# Redesigning a nanobody against a DbpA RNA-binding domain-containing protein

The target is the DbpA RNA binding domain-containing protein from unclassified Oleiphilus, possibly one domain of it. The binder is a nanobody, and residues are numbered sequentially along each chain.

Target sequence: AKGDYPQADWVSIEVSGGKRDKVRPGDLLGALTAKGGLDGSDVGKIRIVPNASFVAVKADLARKALNMLNEGNIKGRKFRARKLK

Starting nanobody: EVQLVESGGGLVQPGGSLRLSCTASGMTSKIAGMGWYRQAPGNQRELAATIYIGDTTEYADSVKGRFTISRDKNTVYLQMNSLKPEDTAVYYCHLLLLPLSDPGNEYWGQGTQVTVSS

In silico complex, binder last:
């Protein structure tokens, strides 16, 4: 029936590193899909701007994604991740 | 074993177009990304374009607006329009498998020559 579909909507996570930090989409994908992390199909579009990055993840995996990004290293550095509204 | 089969290179005049393709097979894990790197004589291999799982694309600044990368399952395509002599290079198919933390999850094709000359 119309309107009755899975709630696998996407949420955006902001990461406090971007192009100026040499962050690339593969770095974010790698951090999210590290051992015990998300499956690759749970990671959507990534956008890198000068001082920040944004990555879409499935909504029900947002907490796990935040843990992977906040606990892991990207380019040997730690960046902060937060869920956007 | 992982195999990458490339096609579509060749000789073309400036302003022309080429479409490269690369089909991957033999993988034991999911594709994280596929794309193309290029190397001109005397230069280091450099990114041309990559498309990642989740459909994020990444392009070198020098090709933005002229090259378009796309993927259909295990095959990646690079549509190269408005070709310039500086695009002359060997183009290598590049495959990344999950998990990206494993250094053995990166594969390269044999390369296909693209020559842009009058």
């Amino acid at each position: 029936a119309k309107g009755d579909y899975p709630q696998a909507d996407w949420v955006s996570i902001e990461v406090s590193g971007g192009k100026r930090d040499k962050v690339r989409p593969g770095d974010l994908l790698g951090a999210l899909t590290a051992k015990g992390g998300l499956d690759g199909s749970d990671v959507g579009k990534i956008r890198i701007v000068p001082n920040a990055s944004f990555v879409a993840v499935k909504a029900d995996l947002a907490r796990k994604a935040l843990n992977m990004l906040n606990e892991g290293n990207i380019k040997g550095r730690k960046f902060r991740a937060r869920k956007l509204k | 074993e992982v195999q990458l089969v490339e096609s579509g290179g060749g000789l073309v005049q400036p302003g022309g177009s080429l479409r490269l393709s690369c089909t991957a097979s033999g993988m034991t894990s999911k594709i994280a990304g596929m794309g193309w790197y290029r190397q001109a004589p005397g230069n280091q291999r450099e990114l041309a374009a990559t498309i990642y799982i989740g459909d994020t694309t990444e392009y070198a600044d020098s090709v933005k607006g002229r090259f378009t990368i796309s993927r259909d399952k295990n095959t990646v395509y690079l549509q190269m329009n408005s070709l310039k002599p500086e695009d002359t290079a060997v183009y290598y198919c590049h495959l990344l498998l999950l998990p990206l933390s494993d250094p053995g999850n990166e594969y390269w094709g044999q390369g296909t020559q693209v020559t842009v000359s009058s």

The structures and the verdicts on binding below are all computed; no laboratory affinity measurement backs them.

## CDR2 and CDR1, from G44 to D39

What happens if a small, flexible residue gains a negative charge? The first variant carries G54D. In the starting design, the current lead, G54 sits in the binder's CDR2 and only grazes V43, G44 and K45, where a target loop runs into a strand.

Result: the variant scores far below the current lead, which stays in place. The model finds no arrangement it trusts, so there are no reliable new contacts to read. K45 is positive and might have welcomed D54, so charge attraction alone doesn't predict this outcome. Perhaps the charged group loses more by leaving water than K45 repays.

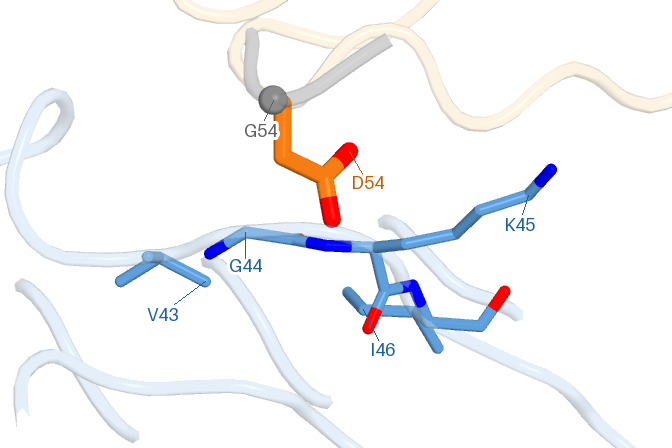
G54D, laid onto the earlier design's pose: the old side chain is gray, the new one orange, and target residues V43, G44, K45 and I46 are blue. Here and below, any dashes link polar atoms that lie close in one sampled model; the text follows the consensus of the predictions, so the two can differ.

Can an aromatic ring replace a charged partner? The next mutation is E58F, also in CDR2. E58 lies against R24 and P25 of the target and forms a salt bridge with R24.

Result: the mutation is predicted to destabilize the complex severely, and the lead is unchanged. No dependable pose emerges for F58. A likely reason is that phenylalanine has no negative charge to pair with R24.

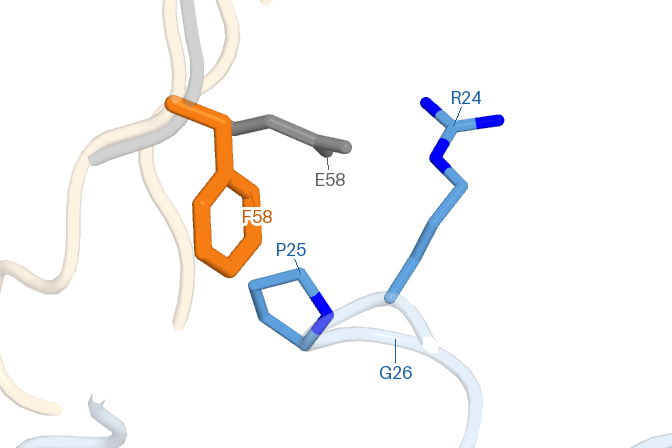
E58F, laid onto the earlier design's pose, with target residues R24, P25 and G26.

Is there room for a large side chain in CDR1? A32Y tests this. A32 makes only light contact with L29, on a target helix.

Result: predicted binding is much weaker, and A32 is kept. The model cannot place the variant with confidence. Tyrosine is far bulkier than alanine, so crowding is a reasonable suspicion, though without a trusted pose it can't be confirmed.

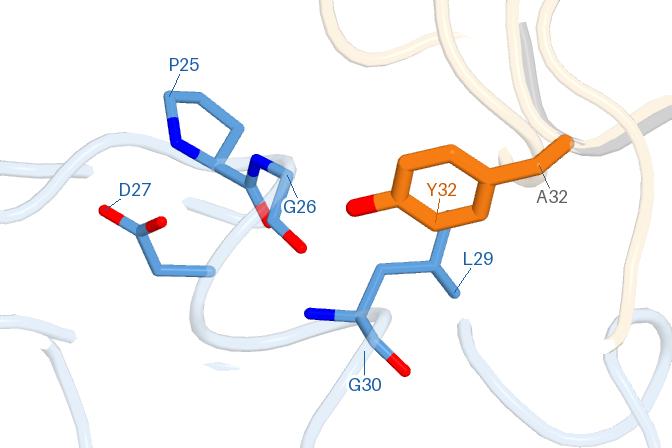
A32Y, laid onto the earlier design's pose, with target residues P25, G26, D27, L29 and G30.

How much does a salt bridge at the edge of CDR1 matter? K30N removes one. K30 pairs with D39, in a target loop, and asparagine is polar but uncharged.

Result: the variant scores level with the current lead, so the mutation is predicted to be harmless, but it is not carried forward. N30 has no lasting contact with the target. The K30–D39 pair therefore seems to add little, perhaps because freeing both charges from water costs about as much as pairing them returns.

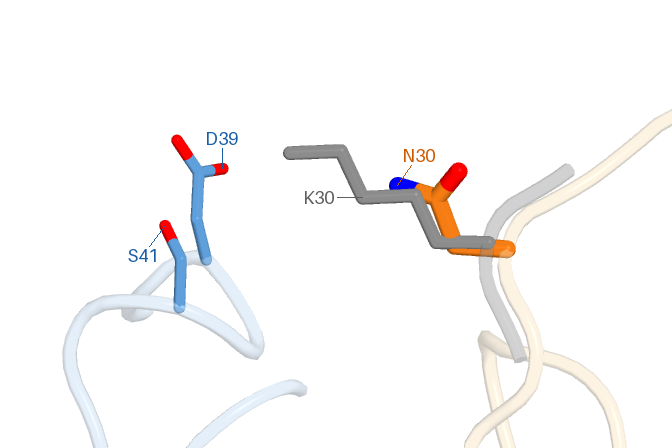
K30N, with target residues D39 and S41.

Would a flexible greasy side chain do better at position 58 than a flat ring? E58L asks this of the same spot, where E58 touches R24 and P25 and bridges to R24.

Result: the mutation is predicted to be very harmful, and E58 remains. Again the model has no convincing pose. Leucine could in principle rest on P25, but like phenylalanine it cannot answer the charge on R24, and that is the simplest shared explanation.

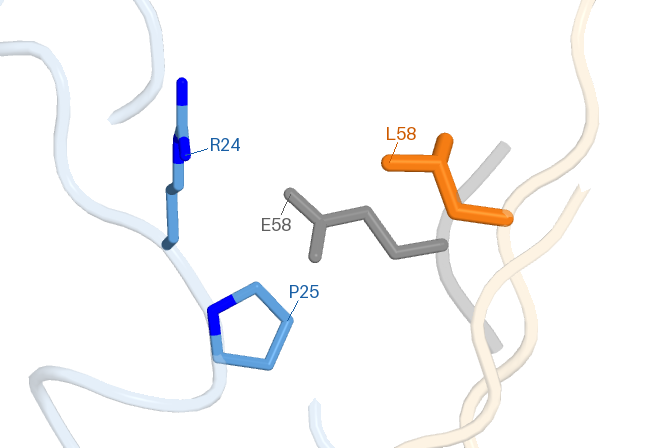
E58L, with target residues R24 and P25.

## CDR3 and CDR2 around L29 and T33

Can CDR3 tolerate a proline where it meets the target? The mutation is L98P. L98 rests against T33, on a target helix.

Result: the variant scores far below the current lead and is dropped. Its pose is too uncertain to interpret. Proline restricts the backbone and offers a smaller side chain than leucine, so either the loop's shape or its contact may suffer; the prediction doesn't separate the two.

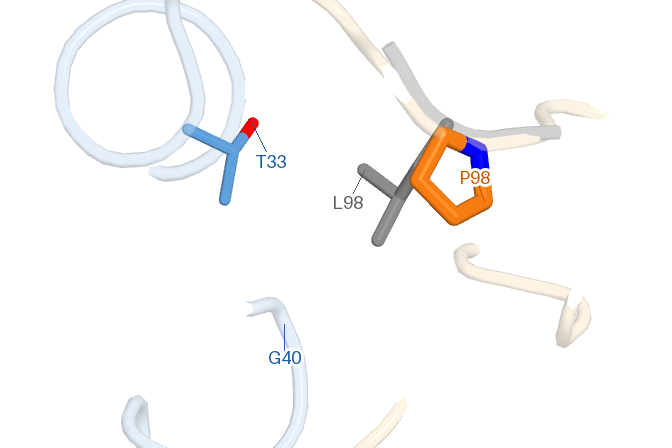
L98P, with target residues T33 and G40.

What does trimming a single methylene group do in CDR2? I53V makes that small change. I53 sits against L29 and G40, both in target helices.

Result: the mutation is predicted to boost binding, and the variant becomes the current lead. V53 keeps both of its predecessor's contacts, while its neighbor Y52 now also reaches L29. The slimmer side chain may let the two share this surface more comfortably.

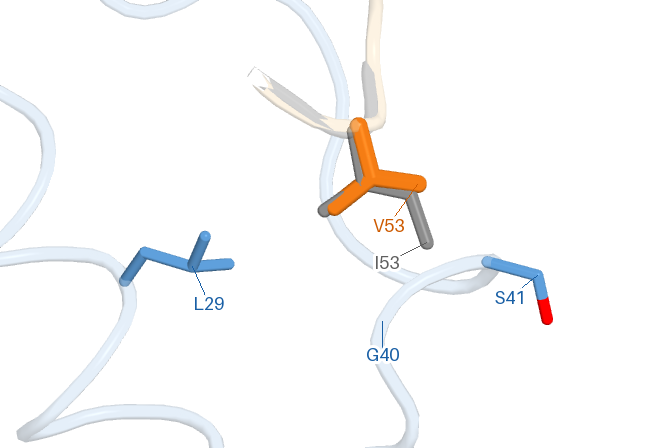
I53V, with target residues L29, G40 and S41.

Could a small polar residue serve at position 58? E58T is tried on the new lead, where E58 still contacts R24 and P25 and holds its salt bridge with R24.

Result: the variant is predicted to bind far more weakly, so E58 stays. The model offers no pose worth trusting. Threonine is polar but neutral, which suggests that polarity without a negative charge is not enough beside R24.

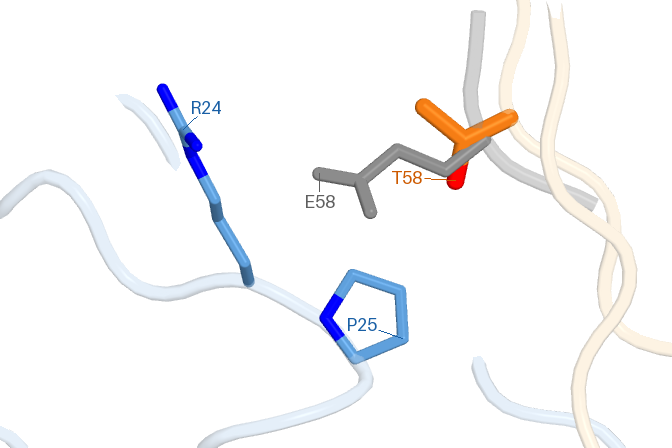
E58T, with target residues R24 and P25.

Can a residue that doesn't touch the target still matter? G33N tests a CDR1 position with no steady target contact.

Result: the mutation is predicted to diminish binding greatly, and the lead holds. N33 makes no lasting contact either, but the surroundings shift. Y52 gains a side-chain hydrogen bond to the backbone of G26 and loses L29, while Y37 loses its hydrogen bond to R24. The larger asparagine may disturb its neighbors within the binder, an indirect effect.

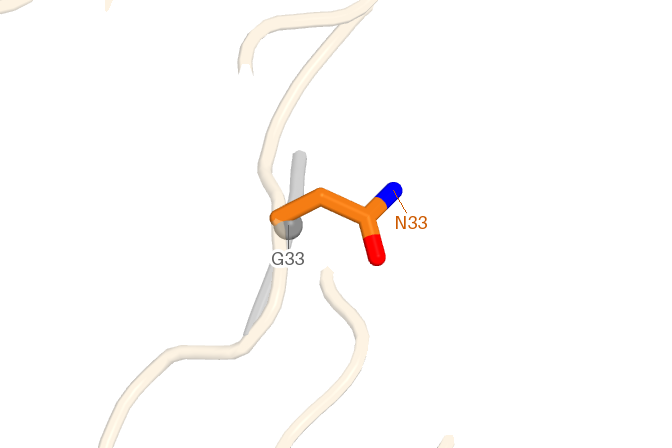
G33N, in a region where no target residue is close enough to be drawn.

## CDR3 position 98 and its CDR2 neighbor

What if the side chain facing T33 becomes a broad aromatic ring? The mutation is L98F, made in the lead that carries V53. L98 touches T33 alone.

Result: the variant scores above the current lead and replaces it. F98 keeps T33 and adds L29 and G40. A larger nonpolar surface spanning more of the helical face is the likely benefit.

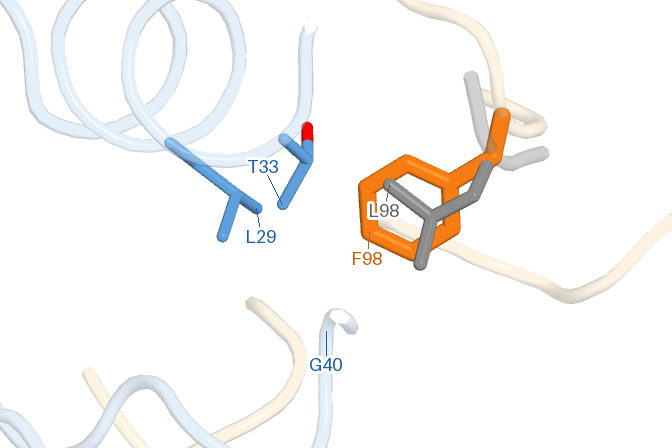
L98F, with target residues L29, T33 and G40.

Does position 98 need the ring, or just a greasy side chain? F98I swaps the ring for a compact, branched one. F98 spans L29, T33 and G40.

Result: the variant scores below the current lead, by a clear but not extreme margin, and F98 is retained. I98 touches only T33. Isoleucine is nonpolar too, so the loss probably reflects its smaller reach.

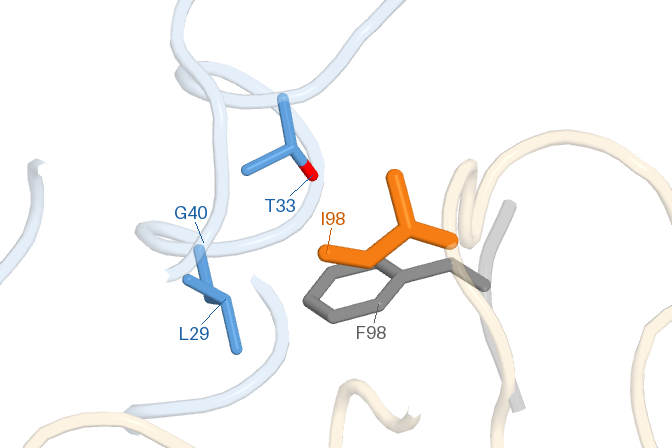
F98I, with target residues L29, T33 and G40.

Can an acid replace the tyrosine next to V53? Y52D tries it in CDR2. Y52 lies across P25, G26 and L29.

Result: the mutation is predicted to destabilize the complex badly, and Y52 stays. No confident placement comes back for D52. R24 is nearby and positive, yet that doesn't rescue the variant. The lost aromatic surface seems the more important factor, since aspartate is small and charged where the contacts are largely nonpolar.

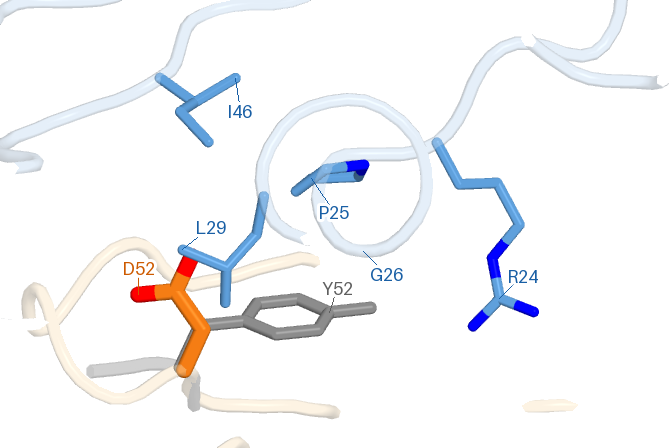
Y52D, laid onto the earlier design's pose, with target residues R24, P25, G26, L29 and I46.

What remains if position 98 has no side chain at all? F98G removes the ring that covers L29, T33 and G40.

Result: predicted binding is far weaker, and the lead is unchanged. G98 has no steady contact with the target. L100 picks up G26, but E58 lets go of P25, and the salt bridge between D61 and K19 disappears. Losing the ring's nonpolar surface is the plainest explanation, and the changes elsewhere suggest that the binder also settles differently.

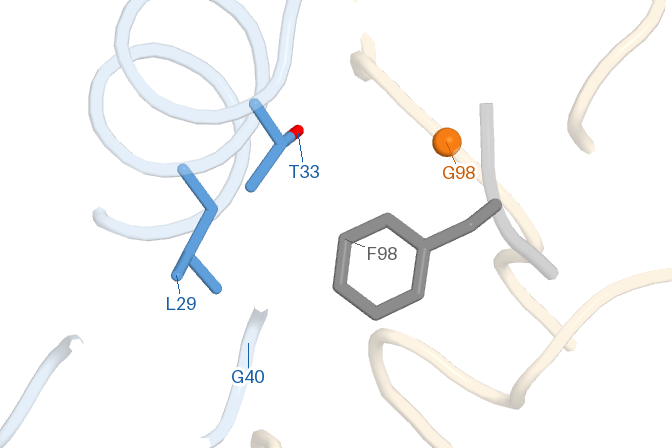
F98G, with target residues L29, T33 and G40.

## CDR2 from P25 to the G44–I46 strand

Could a very large aromatic side chain cover more of the strand? T56W tests this in CDR2. T56 touches P25 and I46, and its side chain hydrogen-bonds to the backbone of I46.

Result: the mutation is predicted to be very harmful, and T56 stays. The model can't settle on a pose. Tryptophan is much larger than threonine, so it may simply not fit between the helix and the strand.

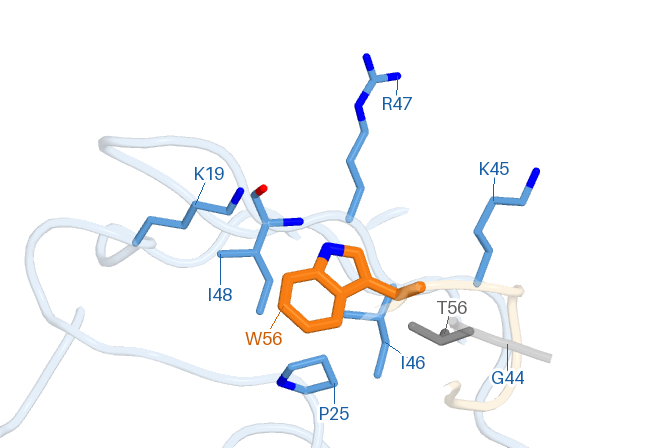
T56W, with target residues K19, P25, G44, K45, I46, R47 and I48.

Would a slimmer, more flexible side chain fit there? T56M replaces the same threonine, with its contacts to P25 and I46 and its hydrogen bond to the strand.

Result: the variant scores far below the current lead and is set aside. Its pose is also unreliable. Methionine is longer than threonine and lacks the hydroxyl, so either size or the missing hydrogen bond could be to blame.

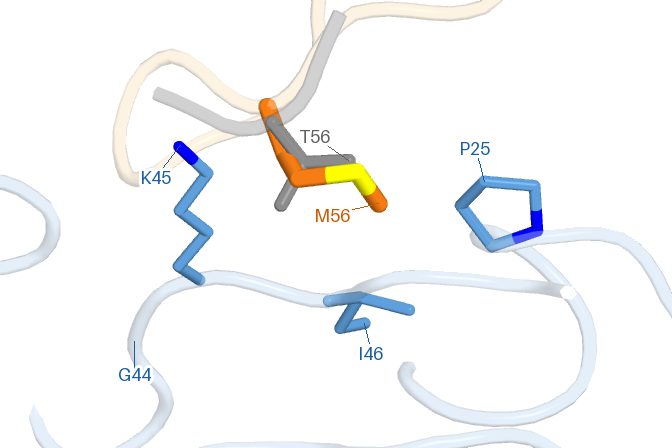
T56M, with target residues P25, G44, K45 and I46.

Does it help to bring a hydroxyl back on a larger frame? T56Y does so at the spot where T56 meets P25 and I46.

Result: the mutation is predicted to diminish binding sharply, and T56 survives again. No trustworthy pose appears. Since tyrosine has a hydroxyl, merely having one isn't sufficient; excess size is the reason that fits all three replacements.

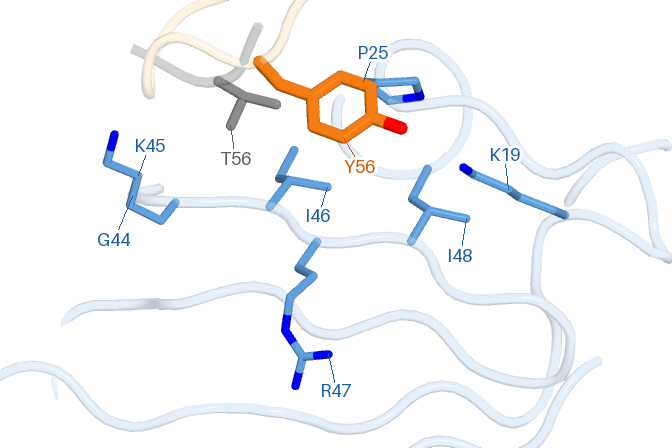
T56Y, with target residues K19, P25, G44, K45, I46, R47 and I48.

Does E58F fare differently now that V53 and F98 are in place? The mutation returns in this new setting, where E58 still touches R24 and P25 and bridges to R24.

Result: the variant is again predicted to bind far more weakly, and E58 is kept. This time there are contacts to read: F58 still lies against R24 and P25. What is missing is the salt bridge, along with Y37's hydrogen bond to R24. Touching the same residues evidently doesn't replace the charge pairing.

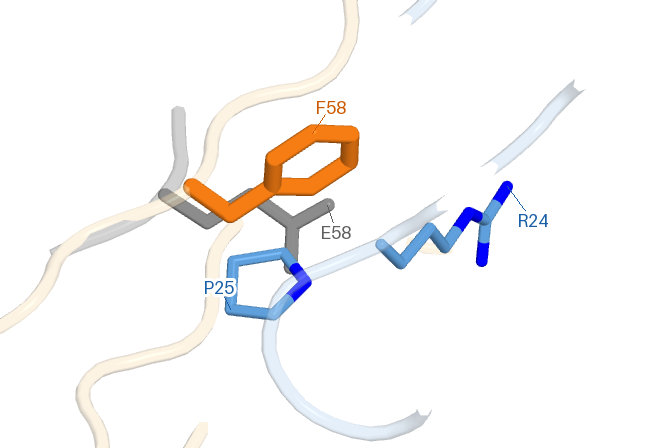
E58F in the lead carrying V53 and F98, with target residues R24 and P25.

What does the smallest possible side chain do at position 54? G54A adds one methyl group where G54 only skims V43, G44 and K45.

Result: the mutation is predicted to be helpful, and the variant becomes the current lead. A54 now sits firmly against G44, although V53 gives up G40. A small nonpolar group probably suits this close approach to the strand.

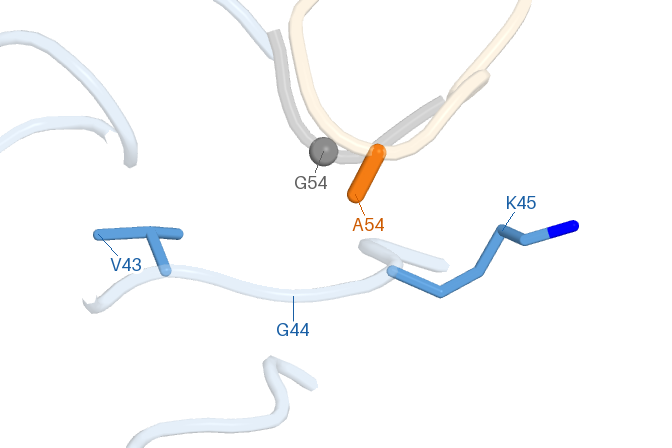
G54A, with target residues V43, G44 and K45.

The overall best design is this last lead, carrying I53V, L98F and G54A. It is predicted to bind far better than the starting nanobody.

Final nanobody: EVQLVESGGGLVQPGGSLRLSCTASGMTSKIAGMGWYRQAPGNQRELAATIYVADTTEYADSVKGRFTISRDKNTVYLQMNSLKPEDTAVYYCHLLLFPLSDPGNEYWGQGTQVTVSS

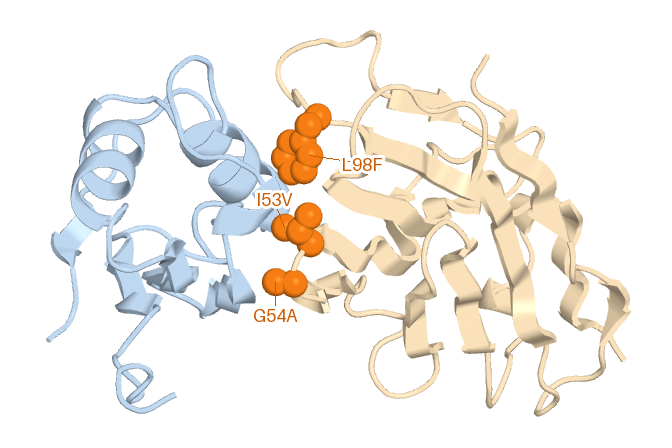
The whole final complex, with the target pale blue, the binder pale orange, and the side chains that differ from the start shown as orange spheres.

## What this target wants from a binder

The predictions favor a negative charge facing R24. E58 supplies it, and phenylalanine, leucine and threonine all fail there. Aspartate was not tried, so the ideal length remains open.

Against the helical surface of L29, T33 and G40, they favor a broad aromatic side chain. At position 98, phenylalanine outranks leucine and isoleucine, while glycine and proline do very poorly. Next to it, valine is preferred to isoleucine at position 53, and Y52 should keep its ring over P25 and G26 rather than become an acid.

Near the strand, small is better. T56 fits between P25 and I46 and hydrogen-bonds to the I46 backbone; tryptophan, methionine and tyrosine are all poor substitutes. At position 54, alanine against G44 beats glycine, while aspartate is strongly disfavored.

In CDR1, avoid tyrosine at position 32 and asparagine at position 33, even though neither original residue makes a firm contact. The K30–D39 salt bridge looks dispensable.

Some features remain untested. Y37 hydrogen-bonds to R24, D61 pairs with K19, and L100 covers L29 and G30, but none of these was mutated. K64 sits near K19 with the same charge, which makes it a sensible position to examine next.